Substitutions in a nanobody directed at a KEOPS Pcc1-like subunit

The starting design was a 124-residue nanobody with no well-defined position on its target, the KEOPS complex Pcc1-like subunit from a Candidatus Bathyarchaeota archaeon. All structures here were modeled, so every effect on binding is a prediction rather than a measurement.

Target: MVILMVKAEAKITIPFNSSTTLRAVAKAISIDDKNQPSRKASVKTKVEKRTLKVTIKADDIPSLRATFNSHLRLILACMGVIENLKSLR

Starting nanobody: QVQLQESGGGLEQAGDSLRLSCAASGLTIRNYAMGWFRQAPGKEREFVAYIIWLVNATYYTNSVKGRFTISRDNAKNTVYLQMNSLKPEDTAVYYCARGRSNEFADREEDYDYWGQGTQVTVSS

Backbone model:
């Protein structure tokens, strides 16, 4: 029996200095995943200590690239907004 | 002026380990993807690994997954490639590159600055 297909997989591991930022980013990722009724890839998110771990598996590289970029953009946007708010103080 | 400089290449035996370094000067690696590519004699340059700024987001080509680890030190403006369990097929010139952006960057066209390369030779 051949059950192994070569699938594309990427991991994002993000250490946070702030539990508040971690929770905001994790919540944003969770909401985004639920609001995508048709996805080309699967995403698994874990929080361990102050580290966010995101594993993305896809059927092919183009799907991996698209899903990776959308999640990364969301994560960096959340972190960038928080940093900008701090600098305005 | 603007420079990426690889170092740490050499002659190794199969099964050995080697760490490559890529120091950036005249440009920052902050806010950019950084990657390693390699080119074996007579072959096209191929993607090896990349890492994203601010986060430890990494991606590896299948042939090196579990053996190679990319990392970065933003304070030293340097990227590393730890190469374990080396095989003869890892023999190549290794190039460091900086991405055009801080996004998924598995293709040469995703990168706009390149190092000169460092030779890694693995004998059986």
């Amino acid at each position: 029996m051949v059950i192994l297909m070569v699938k594309a997989e990427a991991k994002i591991t993000i250490p946070f200095n702030s539990s508040t930022t971690l929770r905001a980013v994790a919540k944003a990722i969770s909401i985004d995943d639920k609001n995508q009724p048709s996805r080309k890839a699967s995403v698994k998110t874990k929080v361990e200590k102050r580290t966010l771990k995101v594993t993305i598996k896809a059927d092919d590289i183009p799907s991996l690239r698209a899903t990776f970029n959308s999640h990364l953009r969301l994560i960096l946007a959340c972190m960038g907004v928080i940093e900008n708010l701090k600098s305005l103080r | 002026q603007v420079q990426l400089q690889e170092s740490g290449g050499g002659l190794e035996q199969a099964g050995d380990s080697l760490r490559l370094s890529c120091a950036a000067s005249g440009l920052t690696i902050r806010n950019y993807a950084m990657g390693w590519f390699r080119q074996a004699p007579g072959k096209e340059r191929e993607f090896v690994a990349y890492i994203i700024w601010l986060v430890n987001a990494t991606y590896y080509t299948n042939s090196v997954k579990g053996r190679f680890t990319i990392s970065r030190d933003n304070a030293k403006n340097t990227v590393y490639l730890q190469m374990n369990s080396l095989k003869p097929e890892d023999t190549a010139v290794y190039y460091c590159a900086r991405g055009r952006s801080n996004e998924f960057a598995d293709r040469e066209e995703d990168y706009d600055y390149w190092g000169q390369g460092t030779q890694v030779t693995v004998s059986s």

Residues are numbered sequentially along each chain, not by an antibody scheme. Each trial altered the template, the best nanobody so far.

In the first trial, the CDR2 variant L54S/N56P, the predicted interaction with the target was weakened. Neither design docked convincingly, so contacts could not explain the difference.

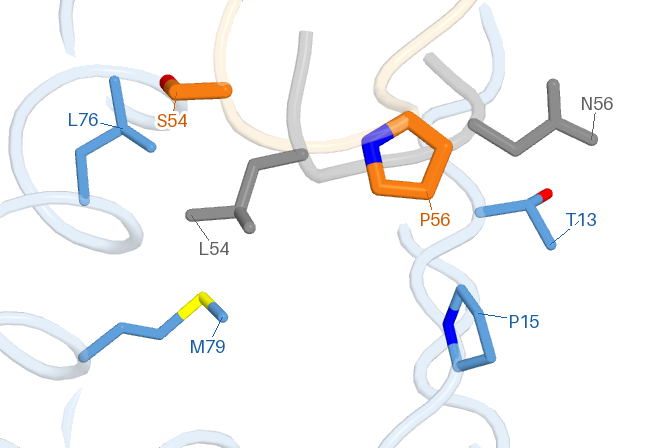
L54S/N56P near target Thr13, Pro15, Leu76 and Met79, with old side chains gray, new ones orange and target residues blue. Each close-up shows one of several predicted models, with close polar atoms joined by dashes; the text goes by what most predictions agree on, which may be fewer bonds.

The modeled complex suggested that I52V/A57G, also in CDR2, greatly tightened binding. A defined pose emerged, with Val52 against the target's helical Phe68 and Leu72, and Gly57 grazing target Lys11, Ile12 and Phe68. Smaller residues may have let the loop settle between strand and helix, though their contributions were not separated. This variant became the template.

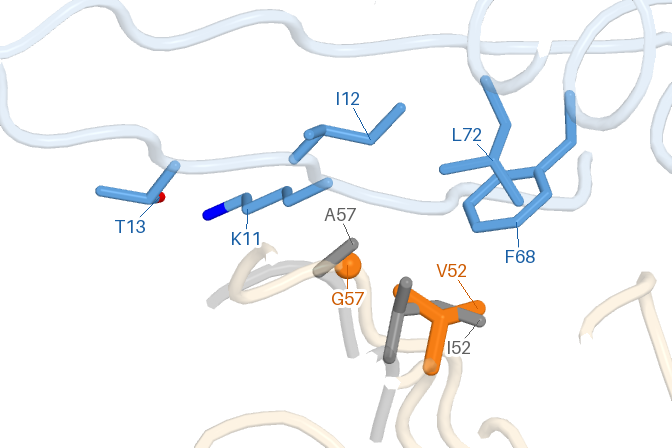
I52V/A57G with target Lys11, Ile12, Thr13, Phe68 and Leu72.

Calculations indicated that Y59T/R107L strongly disfavored complex formation. Tyr59 in CDR2 had rested on target Glu9, Ala10, Ile61 and Leu64, while Arg107 in CDR3 lay near the like-charged target Arg65. The variant had no reliable pose, and either change could have been responsible.

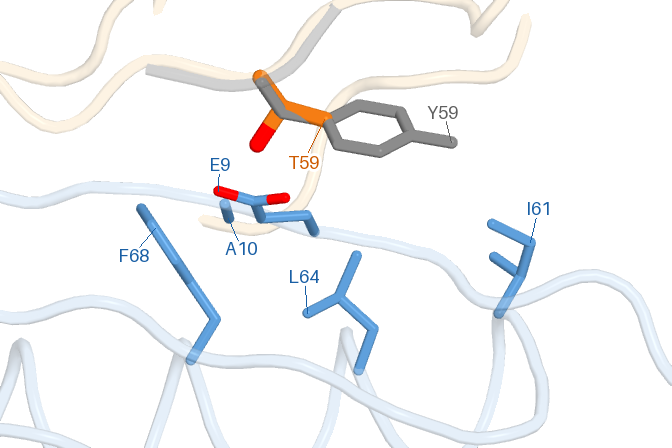
Y59T, laid onto the template's pose, with target Glu9, Ala10, Ile61 and Leu64.

N56M/N102M was a probable impairment of binding. Met56 kept the backbone hydrogen bond to target Thr13, and Met102 in CDR3 packed on target Leu76, which asparagine had only brushed. However, Val52 lost target Phe68 and Leu72, while Val55 traded target Met79 for Leu72. The disturbed CDR2 packing may have outweighed the gain.

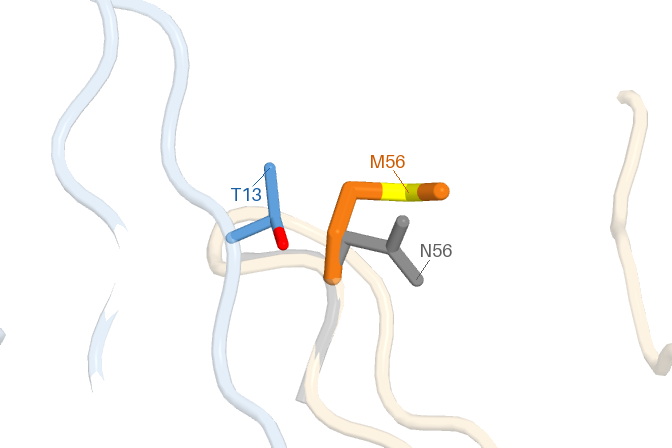
N56M beside target Thr13.

With R107Y alone, the predicted interaction was greatly weakened, and no dependable pose remained. Removing a positive charge near target Arg65 might have seemed helpful, and the contacts did not explain why it failed.

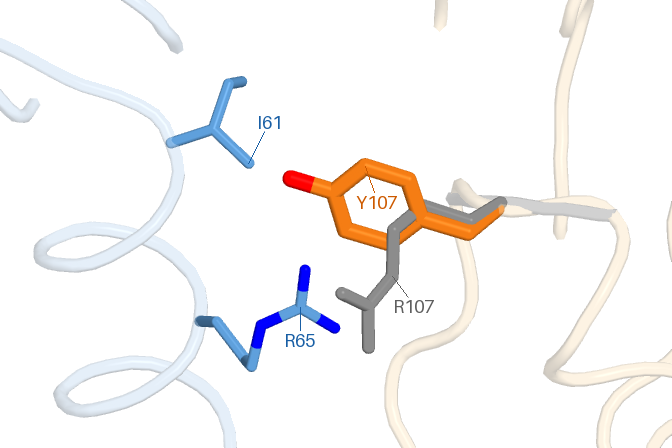
R107Y, laid onto the template's pose, with target Ile61 and Arg65.

Modeling suggested that Y59R loosened binding severely. The nanobody again lacked a settled position. A flexible, charged side chain was presumably a poor replacement for an aromatic ring lying on target Ala10, Ile61 and Leu64.

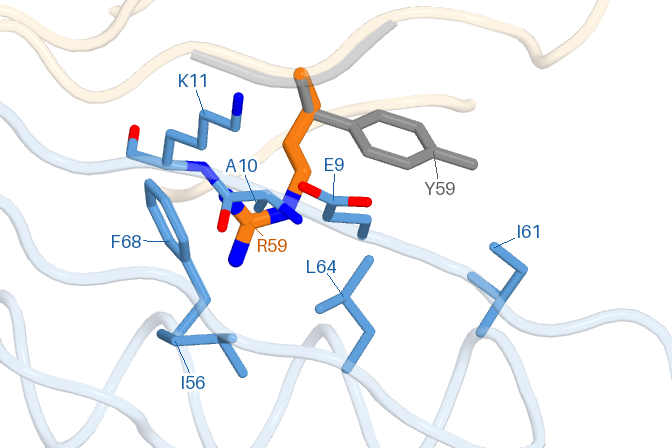
Y59R, laid onto the template's pose, with target Glu9, Ala10, Ile61 and Leu64.

By calculation, R30S was roughly neutral toward complex formation. Neither residue at this CDR1 position made a lasting contact with the target, and the template was retained.

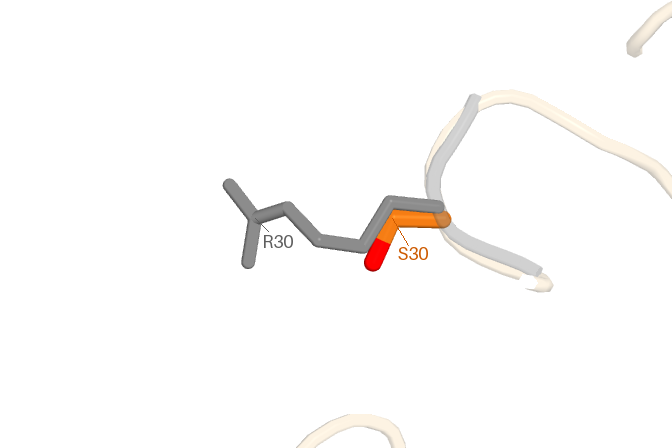
R30S, with no target residue close enough to be drawn.

L54I/N102I brought a probable improvement in binding. Ile54 stayed on target Leu76, and Ile102 packed on target Leu72, a greasy neighbor that asparagine had scarcely reached. Val55 gained target Leu72 and a backbone hydrogen bond to target Thr13, but left Met79. Val52 lost target Leu72, and the nanobody's Asp110 lost a salt bridge to target Arg65. The net benefit could not be assigned to either substitution, and both were carried forward.

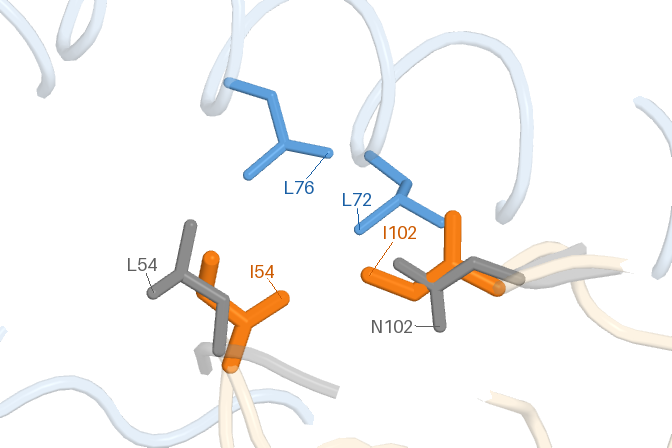
L54I/N102I with target Leu72 and Leu76.

In the Y50M variant, the predicted interaction was greatly strengthened. Like tyrosine, methionine at this CDR2 position packed on target Phe68, and Val52 now regained target Leu72. The slimmer, more flexible side chain may have allowed a closer fit to the helix, although Val55 lost its hydrogen bond to target Thr13 and Tyr59 left target Ile61. This became the new template.

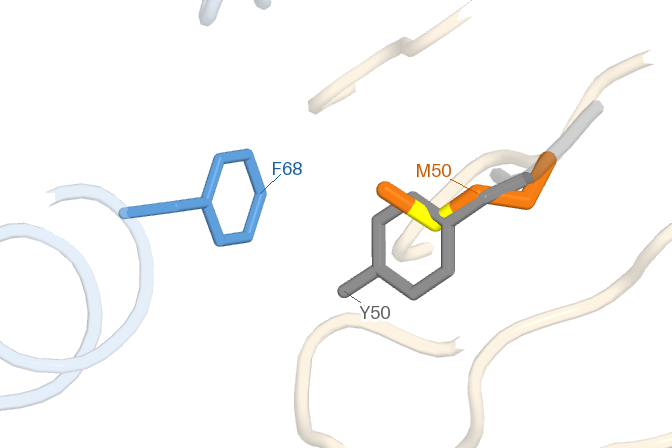
Y50M beside target Phe68.

The modeled complex suggested that M50V/I54Y loosened binding. Tyr54 added target Met79 to its contact with Leu76, and Val55 reached target Ile75, but Val50 no longer held target Phe68. Valine was probably too short, though the tyrosine may have shared the blame.

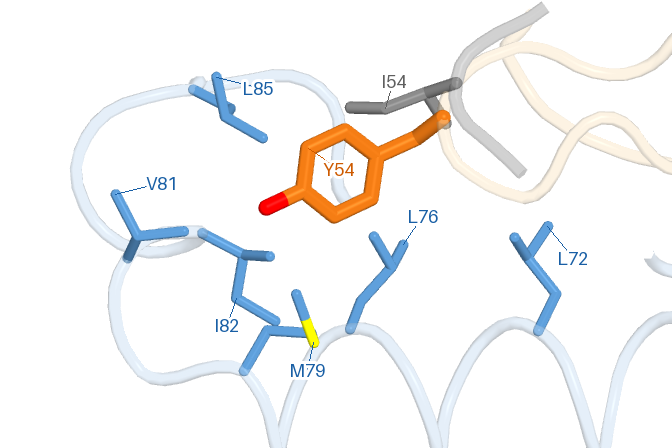
I54Y with target Leu72, Leu76 and Met79.

Calculations indicated that T58A/Y59P strongly disfavored the complex. Thr58 had formed a backbone hydrogen bond with target Lys11, and Tyr59 had packed on target Leu64. Both contacts vanished and the nanobody shifted, pulling Met50, Val52 and Ile54 off target Phe68, Leu72 and Leu76. New contacts with target Thr13 and Ile61 did not compensate. Proline, which constrains the backbone and lacks an amide hydrogen, may have disrupted the strand pairing.

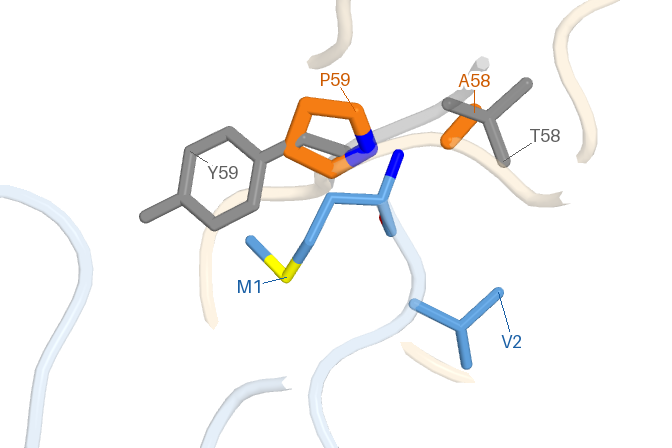
T58A/Y59P, with the template laid onto the variant's pose, near target Met1 and Val2.

D106S/R107H in CDR3 probably made little difference to binding and was not kept. Asp106 had formed a salt bridge with target Arg65, close to the like charge of Arg107. Their replacements only skimmed target Ile61, which Tyr59 regained. Losing an attraction and a repulsion together may have canceled out, though this did not explain the earlier results at position 107.

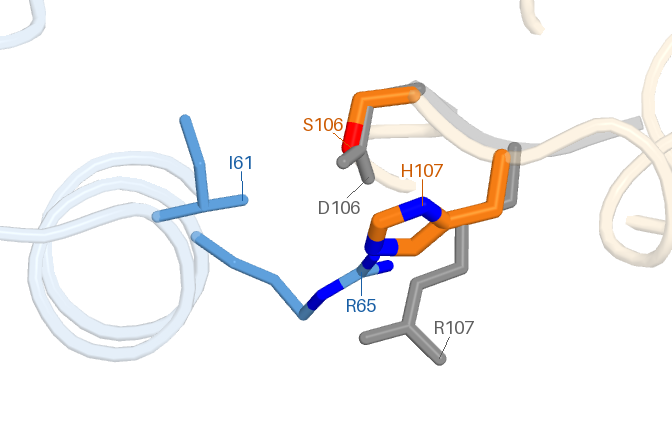
D106S/R107H with target Ile61 and Arg65.

In the G57E/E103Y variant, the predicted interaction was much weaker, with no reliable pose. Gly57 had lain close to target Lys11, Ile12 and Phe68, where a long acidic side chain might not fit. Glu103 in CDR3 had packed on target Asn69 and formed a salt bridge with Arg73, which tyrosine could not reproduce. Either change might have sufficed.

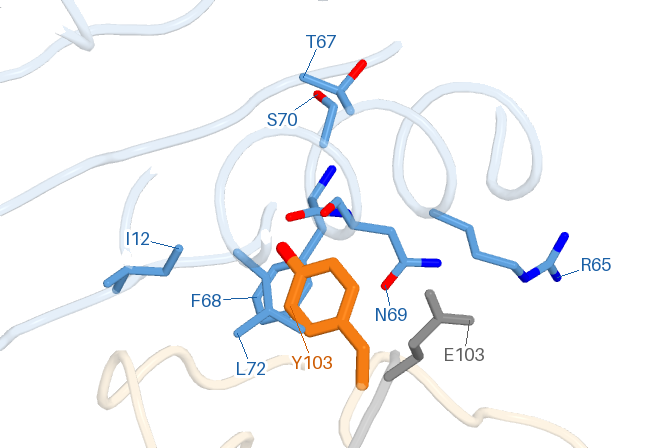
E103Y, laid onto the template's pose, with target Arg65, Phe68, Asn69 and Leu72.

Modeling suggested that V55F/N56F loosened binding considerably. Val55 had fitted among target Ile12, Ile14 and Leu72. Phe55 gave up Ile12 and spread onto target Ile75, Leu76 and Met79, while Phe56 lost both hydrogen bonds that Asn56 had made to the backbone of target Thr13. Broader hydrophobic contact, including Tyr59 on target Ala10, apparently could not replace the pairing along the strand.

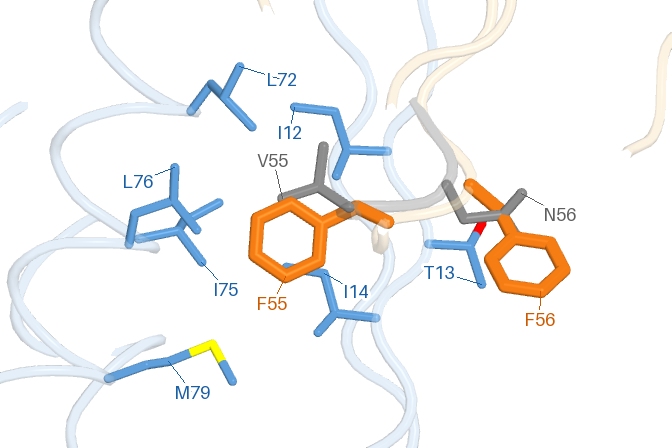
V55F/N56F with target Ile12, Thr13, Ile14, Leu72, Ile75, Leu76 and Met79.

By calculation, G57L/Y59D strongly disfavored complex formation, leaving no defined pose. Leucine added bulk where glycine had approached the target's strand, and aspartate put a charge where tyrosine had covered target Leu64. Both were plausible causes, consistent with the other variants at these positions.

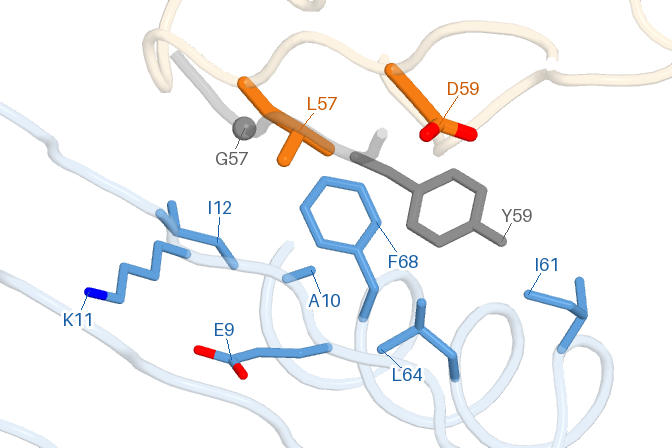
G57L/Y59D, laid onto the template's pose, with target Lys11, Ile12, Leu64 and Phe68.

I102P/F104L in CDR3 was likely to impair binding. In this template Ile102 only lightly touched target Leu72 and Leu76, and proline kept just the former. Leu104 preserved phenylalanine's packing on target Leu64, Arg65 and Phe68 and its backbone hydrogen bond to target Asn69, but Met50 lost target Phe68. A smaller side chain or a stiffer loop may have unsettled this cluster.

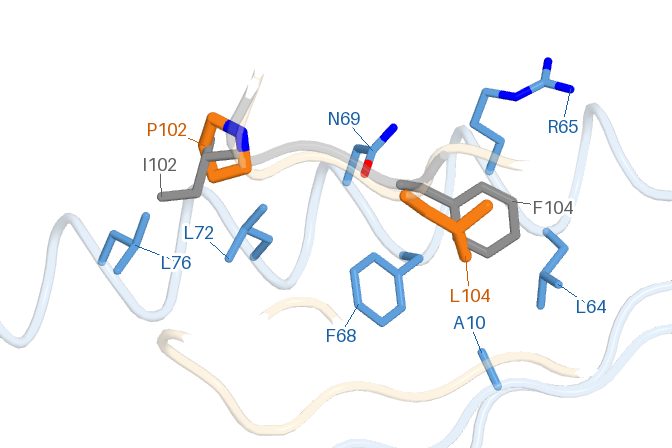
I102P/F104L with target Leu64, Arg65, Phe68, Asn69, Leu72 and Leu76.

In the V55T variant, the predicted interaction was weakened. Threonine kept target Ile14 and Leu72 but lost Ile12, and the backbone-to-backbone hydrogen bond with target Thr13 passed from Asn56 to Thr55. Val52 also lost target Leu72. Since threonine and valine have similar shapes, the hydroxyl group was probably ill suited to these nonpolar surroundings.

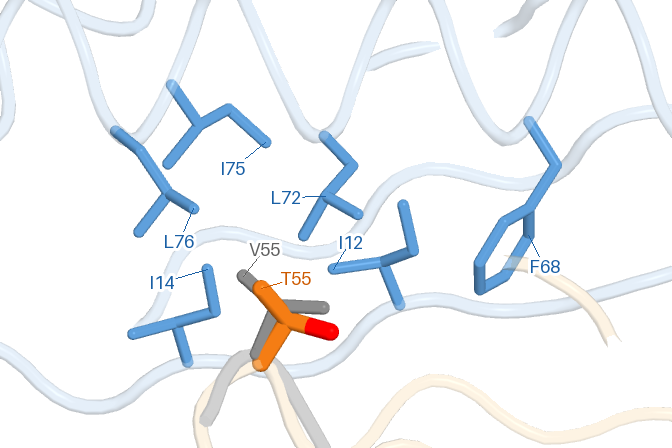
V55T with target Ile12, Ile14, Phe68 and Leu72.

The best design overall was therefore Y50M/I52V/L54I/A57G/N102I, which had a confidently modeled interface and was predicted to bind far better than the starting nanobody.

Final nanobody: QVQLQESGGGLEQAGDSLRLSCAASGLTIRNYAMGWFRQAPGKEREFVAMIVWIVNGTYYTNSVKGRFTISRDNAKNTVYLQMNSLKPEDTAVYYCARGRSIEFADREEDYDYWGQGTQVTVSS

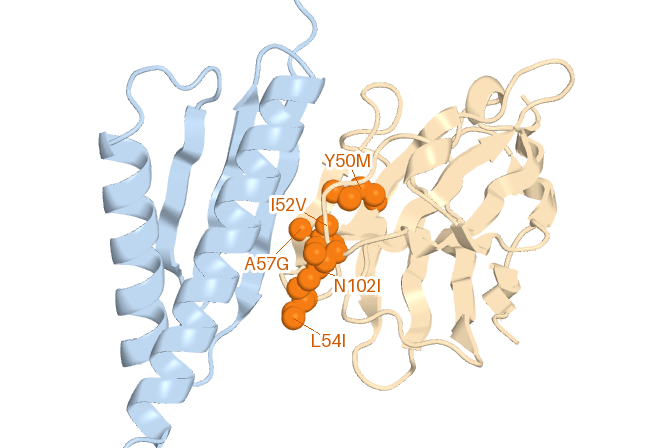
The final complex, with the target pale blue, the nanobody pale orange and the side chains that differ from the start as orange spheres.

The predictions favored a binder that pairs with the target's strand while covering the hydrophobic face of the adjacent helix. Along the strand, Asn56 and Thr58 hydrogen bonded to the backbone of target Thr13 and Lys11, with tiny Gly57 between them. The favored packing came from flexible Met50 on target Phe68, compact Val52 on Phe68 and Leu72, Ile54 on Leu76, and small, nonpolar Val55 among Ile12, Ile14 and Leu72. Aromatic Tyr59 and Phe104 covered target Leu64, with Phe104 also reaching Arg65 and Phe68. Around this core, the nanobody's Glu103, Asp106 and framework Lys65 formed salt bridges with target Arg73, Arg65 and Glu9, respectively, although none was tested alone.

The predictions argued against replacing Tyr59, making position 55 polar, or placing tyrosine at 107. On the less direct evidence of paired substitutions, they also disfavored bulk at positions 55 to 57, a short side chain at 50, and proline in the contacting loops. Extra hydrophobic contact was no advantage when the strand pairing or the packing on target Phe68 was lost.